Engineer: The site on this redoxin domain-containing protein mixes greasy side chains, charges and exposed backbone. How does a nanobody cover the nonpolar parts while satisfying the polar ones?

The target is IRGLHCPVCRKQLSELDKRLTDLREAGVGRVVAVSMESAERSAQLVEQWHLDNLPVAHGLSEEAARDWGLHLSHAIKDGEPDVFNEPGMFVLDQDGTLFWSSVASMPFGRPAVDDLIAGLRFVQKHDYPARGAA

The starting nanobody, numbered sequentially like the target, is QVQLQESGGGLVQAGGSLRLSCAASGSISDGMLVDWDRQAPGKQRELVATIQDADNITYADSVKGRFTISRDNAKNTVYLQMNSLKPEDTAVYYCNAYNIYSRRNARFYWGQGTQVTVSS

Folding the sequences together gives this model.
């Protein structure tokens, strides 16, 4: 996620926080949100957005964000960090093999939580393999 | 490679306390997340607590106020202090660690588990 300055991130994480059981039933045993935010700003984010159940990690480095294939942005207004990652979603197997990814250069155009859960249920029901590996 | 070893499980009466330890044989970086799961007989594995650092901890609703997770990086060990134990807390408790700060090292490490049994 982009960070505390992002209302779209707030909406997405608030929904995910309420849907963790659905994700587990769809085969996802662990969900974590991650940002380049400082510890302090990440704690404010968790408190202000009432994320009581979703683990939120902080301190993603610029190098790590680029290694994941995330886009980075510089601040364009007050209240934004000097540099921060744009959105990305990664579903991994336990050994770290990528199963599903979605990366955006804008705060918009993320997988809807309902679409993610429906897709994961399909994968589970049909033993559907990872795609996009060619 | 990081290897995780749980210890501190056992039999305890309801209302009692136990402290679980998760010792790592490899280096656990400050940025690595560590959690405790549990699995009761016939039930799904559930997340109990997650820690990144002292200011970033998440608990399951069922254990809030009774369990405390903590991390000692100098000893490369994570602890779960379990107070006011109930029979419903009976489960195998697993320690997990994962690194999301390196794409190449993004994998789960898990231990063998330690049995906690709470008698009425």
């Amino acid at each position: 996620i982009r960070g505390l300055h992002c209302p779209v991130c707030r909406k997405q994480l608030s929904e995910l926080d309420k849907r963790l059981t659905d994700l587990r039933e769809a085969g996802v045993g662990r969900v974590v949100a991650v940002s380049m935010e400082s510890a302090e700003r990440s704690a404010q984010l968790v408190e202000q957005w009432h994320l009581d159940n979703l683990p939120v990690a902080h301190g993603l480095s610029e190098e790590a964000a680029r290694d994941w294939g995330l886009h980075l942005s510089h601040a364009i207004k007050d209240g934004e960090p000097d540099v921060f990652n744009e959105p990305g979603m990664f579903v991994l197997d336990q050994d770290g093999t990528l199963f599903w990814s979605s990366v955006a250069s804008m705060p918009f155009g993320r997988p809807a939580v309902d679409d993610l859960i429906a897709g994961l249920r399909f994968v589970q029901k049909h033993d559907y393999p990872a795609r996009g590996a060619a | 490679q990081v290897q995780l070893q749980e210890s501190g499980g056992g039999l305890v009466q309801a209302g009692g306390s136990l402290r679980l330890s998760c010792a790592a044989s490899g280096s656990i970086s400050d940025g690595m997340l560590v959690d405790w799961d549990r699995q009761a007989p016939g039930k799904q594995r559930e997340l109990v607590a997650t820690i990144q650092d002292a200011d970033n901890i998440t608990y399951a609703d069922s254990v809030k106020g009774r369990f405390t997770i903590s991390r000692d990086n100098a000893k490369n060990t994570v602890y779960l202090q379990m107070n006011s134990l109930k029979p419903e807390d009976t489960a195998v408790y697993y320690c997990n660690a994962y690194n999301i700060y390196s794409r190449r090292n993004a994998r789960f490490y898990w231990g063998q588990g330690t049995q906690v049994t709470v008698s009425s």

Analyst: Each round mutates the running best. All structures and binding effects here are computed, never measured.

Engineer: What about serine in place of Gln52 and tryptophan in place of Arg103? Gln52 touches the target's Ala57 and hydrogen-bonds to its His58 backbone; Arg103 lies against its Asp67 and Trp68 and bonds to its Gly96 backbone.

Analyst: The pair is predicted to destabilize the complex greatly. No reliable binding arrangement emerges, so neither mutation can be singled out.

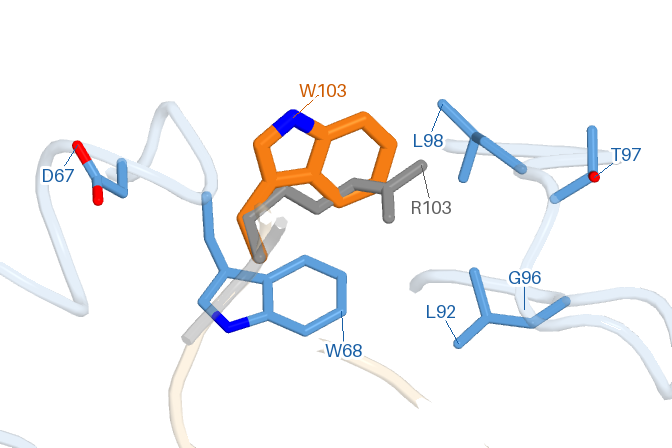
Tryptophan in place of Arg103 near target Asp67, Trp68 and Gly96, with the old side chain gray, the new orange and the target blue. Throughout, dashed lines are the polar contacts of just the one model drawn; the description keeps to bonds found in a majority of the models.

Engineer: Leucine in place of Ile100, which touches target Val32, Val34 and Trp68, and glycine in place of Ala106, which also meets Trp68?

Analyst: That is inferior by the score. Leucine loses Val32 and glycine leaves Trp68, suggesting a looser nonpolar fit.

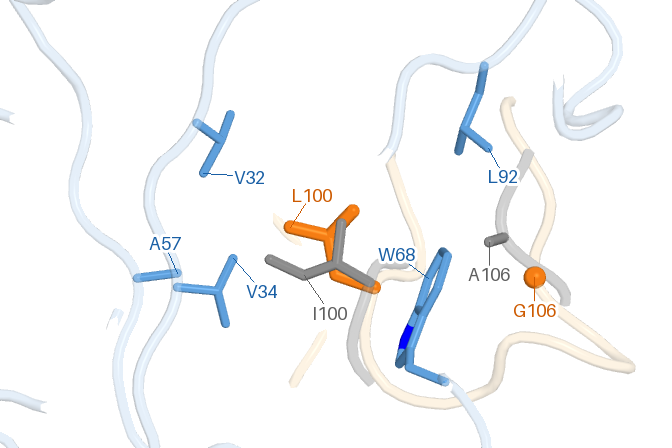
Leucine in place of Ile100 and glycine in place of Ala106, near target Val32, Val34 and Trp68.

Engineer: Tyr98 rests on target Arg30 and Val32, and Arg107 on Asp95. Suppose we put isoleucine in place of Tyr98 and threonine in place of Arg107?

Analyst: The design is predicted to bind more weakly. Isoleucine keeps only Arg30, threonine grazes Asp95, and the binder's Phe108 loses its backbone bond to target Gln94. Shorter reach may be responsible.

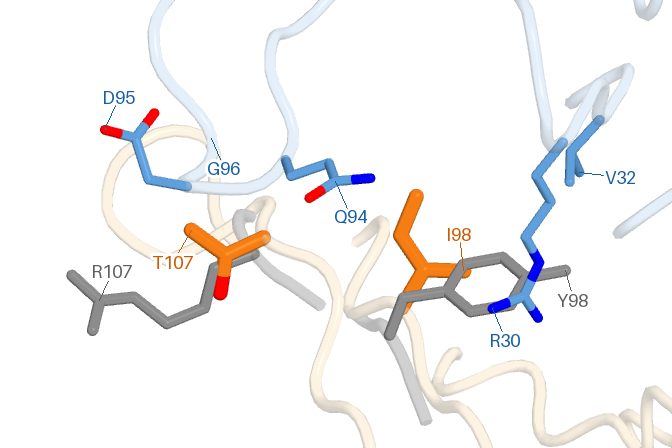
Isoleucine in place of Tyr98 and threonine in place of Arg107, near target Arg30, Val32 and Asp95.

Engineer: Lysine in place of Arg103, with tyrosine in place of Phe108, whose ring meets target Arg30 and Gln94?

Analyst: By the score, it is inferior. Tyrosine preserves those contacts. Lysine makes a backbone bond to target Asp67 but misses Gly96, so charge alone may not replace arginine's branched hydrogen-bonding tip.

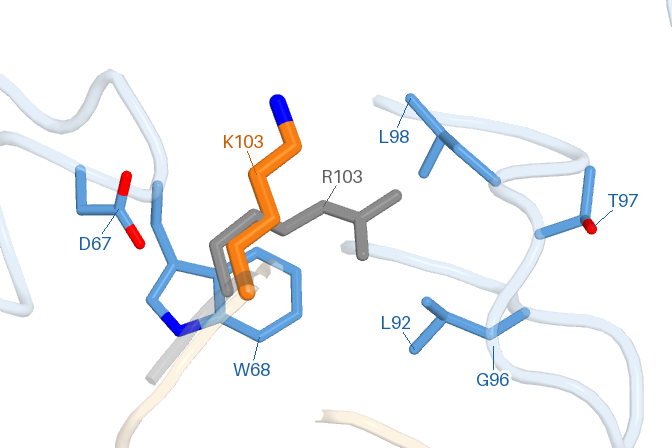
Lysine in place of Arg103, near target Asp67, Trp68 and Gly96.

Engineer: Asp35 forms a salt bridge with target Arg30, and Asp53 hydrogen-bonds to His58. How about tyrosine in place of Asp35 and leucine in place of Asp53?

Analyst: Much weaker binding is predicted. Tyrosine merely leans on Arg30, and leucine finds no lasting partner. Lost polar pairing and added bulk could both contribute.

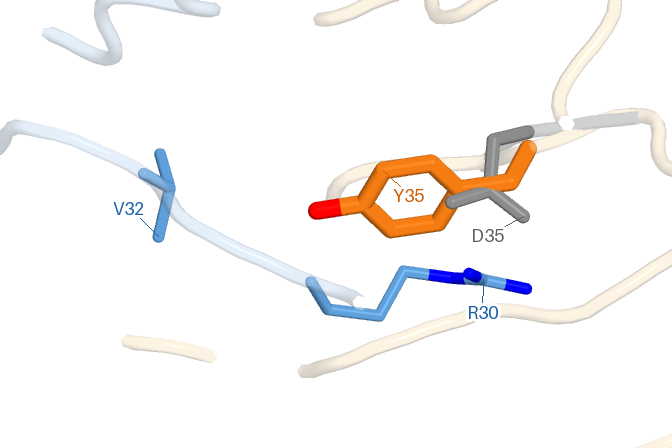
Tyrosine in place of Asp35, near target Arg30 and Val32.

Engineer: And tyrosine in place of Asp35 with tryptophan in place of Phe108, both neighbors of target Arg30?

Analyst: This is predicted to destabilize the complex. Tyrosine hardly reaches the target, and tryptophan loses Gln94, including the backbone bond. The larger rings may fit poorly.

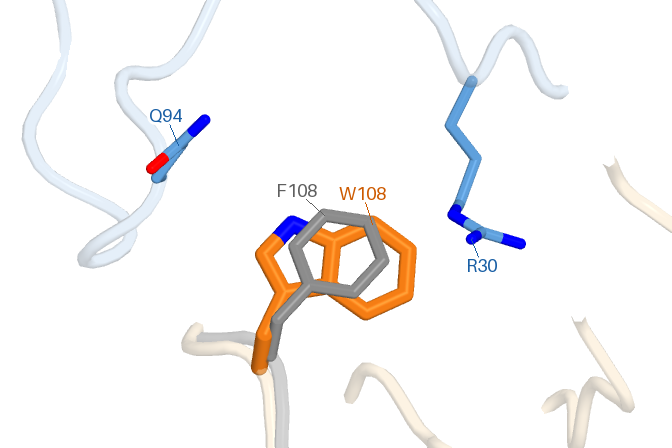
Tryptophan in place of Phe108, near target Arg30 and Gln94.

Engineer: Next, leucine in place of Ile28, which has no regular target contact, and phenylalanine in place of Tyr101, which covers target Gly59 and Leu60 and bonds to the His58 backbone?

Analyst: The pair is superior by the score and becomes the running best. Leu28 stays off the target; Phe101 keeps the packing without the hydrogen bond. Perhaps burying a hydroxyl costs more than that bond repays, though neither mutation is isolated.

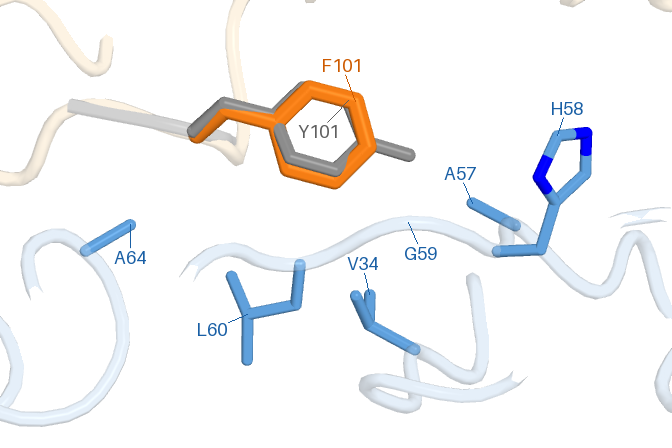
Phenylalanine in place of Tyr101, near target His58, Gly59 and Leu60.

Engineer: Methionine in place of Arg103, still bonded to target Gly96, and glutamate in place of Phe108, now touching only Gln94?

Analyst: The prediction is weaker binding. Glutamate gains a salt bridge with target Arg30, and methionine reaches Leu98. That apparently fails to offset losing the Gly96 bond and the ring's packing.

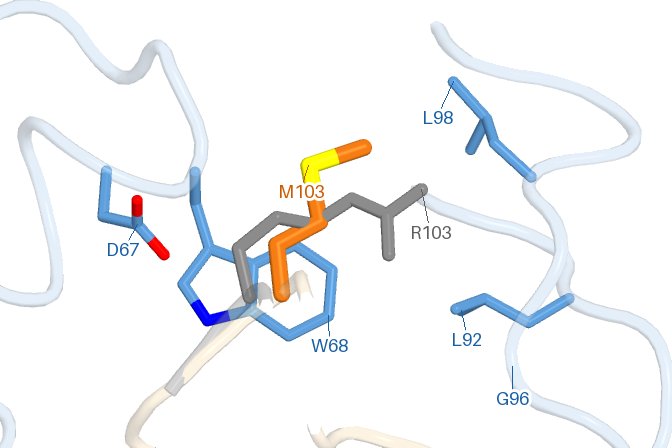
Methionine in place of Arg103, near target Trp68, Gly96 and Leu98.

Engineer: Valine in place of Leu33, which touches target Ala57, and threonine in place of Asp35, Arg30's salt-bridge partner?

Analyst: The score is essentially unchanged, so the running best stays. Valine loses contact, while threonine hydrogen-bonds to Arg30. That salt bridge may be dispensable.

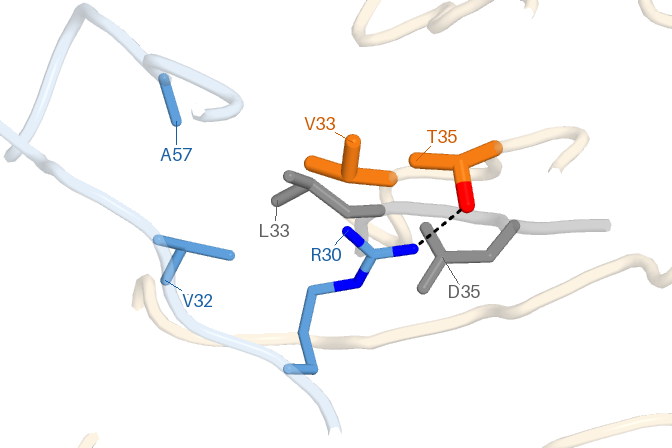
Valine in place of Leu33 and threonine in place of Asp35, near target Arg30, Val32 and Ala57.

Engineer: Then phenylalanine in place of that same Asp35, and aspartate in place of Thr50, which rests on target Pro55?

Analyst: Together they are predicted to destabilize the complex. Phenylalanine meets Arg30 without a salt bridge, and aspartate sits against Pro55. Crowding or a charge beside a nonpolar ring could explain it.

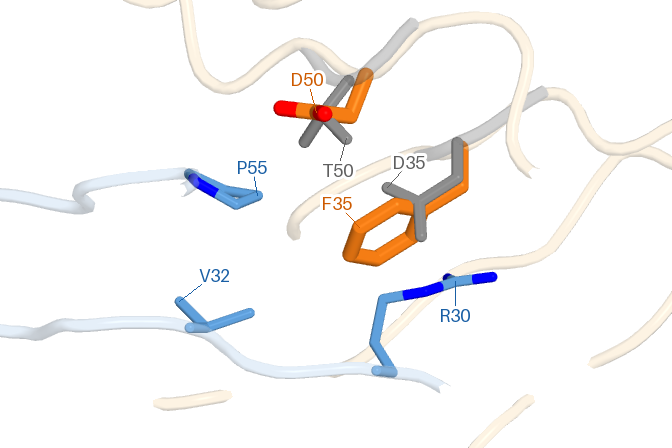
Phenylalanine in place of Asp35 and aspartate in place of Thr50, near target Arg30 and Pro55.

Engineer: Tyrosine in place of Arg103 and valine in place of Phe108, at the contacts with target Gly96 and Gln94?

Analyst: The result is inferior by the score. Tyrosine keeps target Asp67 and Trp68 but misses Gly96; valine retains only the backbone bond. Both losses plausibly matter.

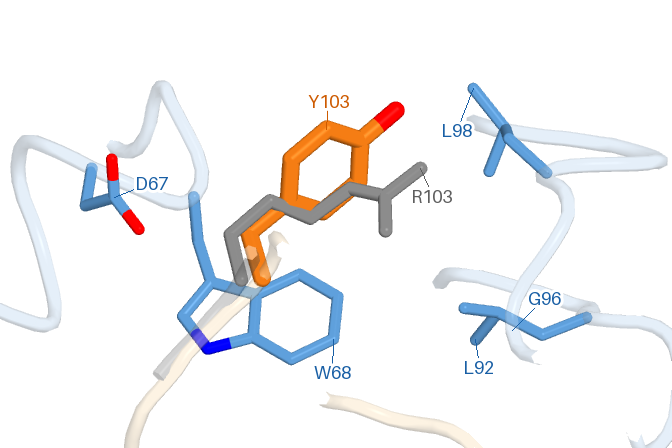
Tyrosine in place of Arg103, near target Asp67, Trp68 and Gly96.

Engineer: Alanine in place of Asp35, beside target Arg30, and leucine in place of Asn56, which touches His58 and bonds to the Val56 backbone?

Analyst: This design is predicted to bind more tightly and becomes the running best. Leucine spreads over target Ser42, Ala57 and His58. Alanine only brushes Arg30, which now engages the binder's Asn96 and Phe108. Added packing or a roomier pocket may help.

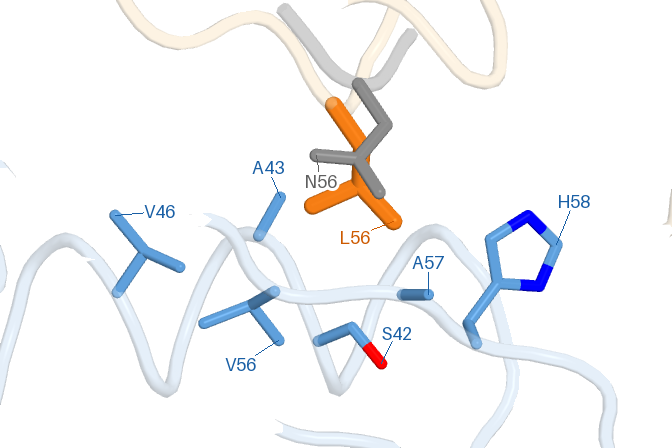
Leucine in place of Asn56, near target Ser42, Ala57 and His58.

Engineer: Leucine in place of Tyr59, which skims target Asp52 and Asn53, and arginine in place of Phe108, on Arg30 and Gln94?

Analyst: They are predicted to destabilize the complex. Leucine remains peripheral, while arginine brings a positive charge close to Arg30, probably causing repulsion.

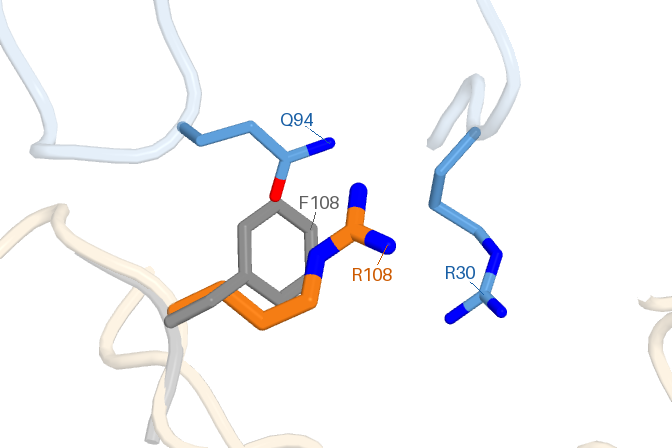
Arginine in place of Phe108, near target Arg30 and Gln94.

Engineer: Phenylalanine in place of Asp55, which grazes target Ala39 and Ala43, and asparagine in place of Arg103, spanning Asp67, Trp68 and Gly96?

Analyst: Binding is predicted to weaken. Phenylalanine adds little contact, asparagine seems too short for Gly96, and the binder's Ile100 loses its backbone bond to Trp68.

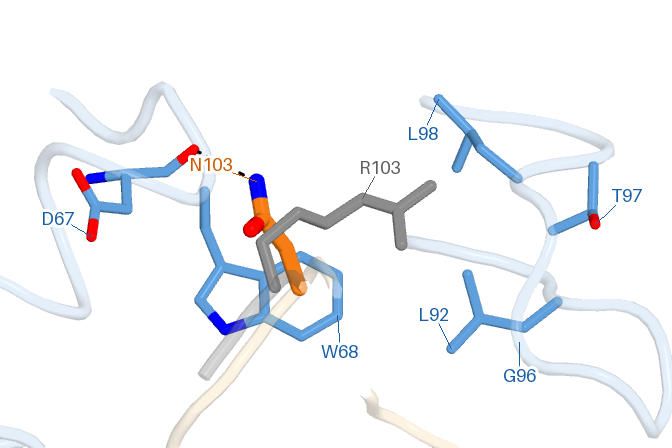
Asparagine in place of Arg103, near target Asp67, Trp68 and Gly96.

Engineer: Serine in place of Leu56, which covers target Ser42, Ala57 and His58, and phenylalanine in place of Tyr98, now without a steady partner?

Analyst: This is superior by the score and is carried forward. Serine restores the bond to the target's Val56 backbone, and phenylalanine meets its Leu92. Either could supply the gain.

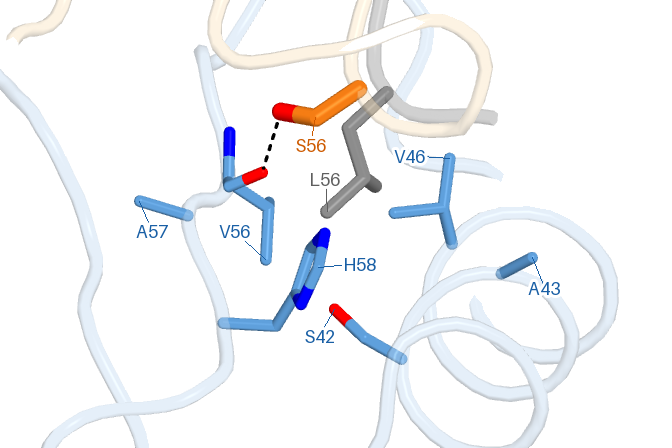
Serine in place of Leu56, near target Ser42, Val56 and His58.

Engineer: Which design is best overall?

Analyst: That one, far superior to the start by the score, with a confidently modelled interface. It carries Leu28, Ala35, Ser56, Phe98 and Phe101.

Its sequence is QVQLQESGGGLVQAGGSLRLSCAASGSLSDGMLVAWDRQAPGKQRELVATIQDADSITYADSVKGRFTISRDNAKNTVYLQMNSLKPEDTAVYYCNAFNIFSRRNARFYWGQGTQVTVSS

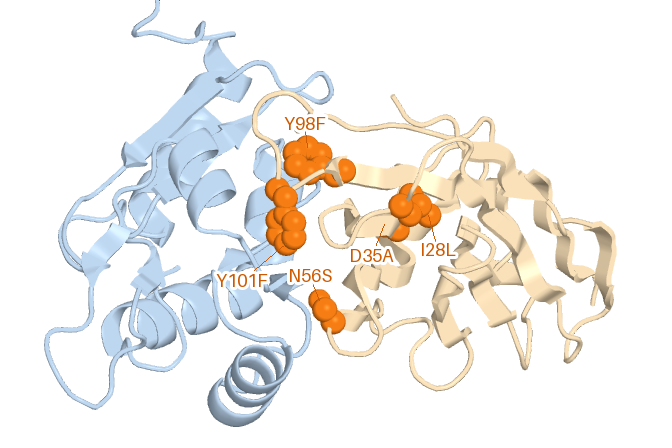
The final complex, with the target pale blue, the binder pale orange and changed side chains as orange spheres.

Engineer: What does this target want from a binder?

Analyst: The predictions, drawn from paired mutations, favor nonpolar side chains on its greasy patches: Phe98 on Leu92, Ile100 on Val34, Phe101 on Leu60 and Ala106 on Trp68. They favor keeping Gln52, Asp53 and Ser56 hydrogen-bonded along the target's Val56 to His58 strand, and Arg103 reaching from its Asp67 to Gly96. Around its Arg30, they favor the binder's Asp37 salt bridge, a small residue at binder position 35, and Phe108, which also holds target Gln94. They disfavor rings at 35, positive charge at 108, and replacing Arg103.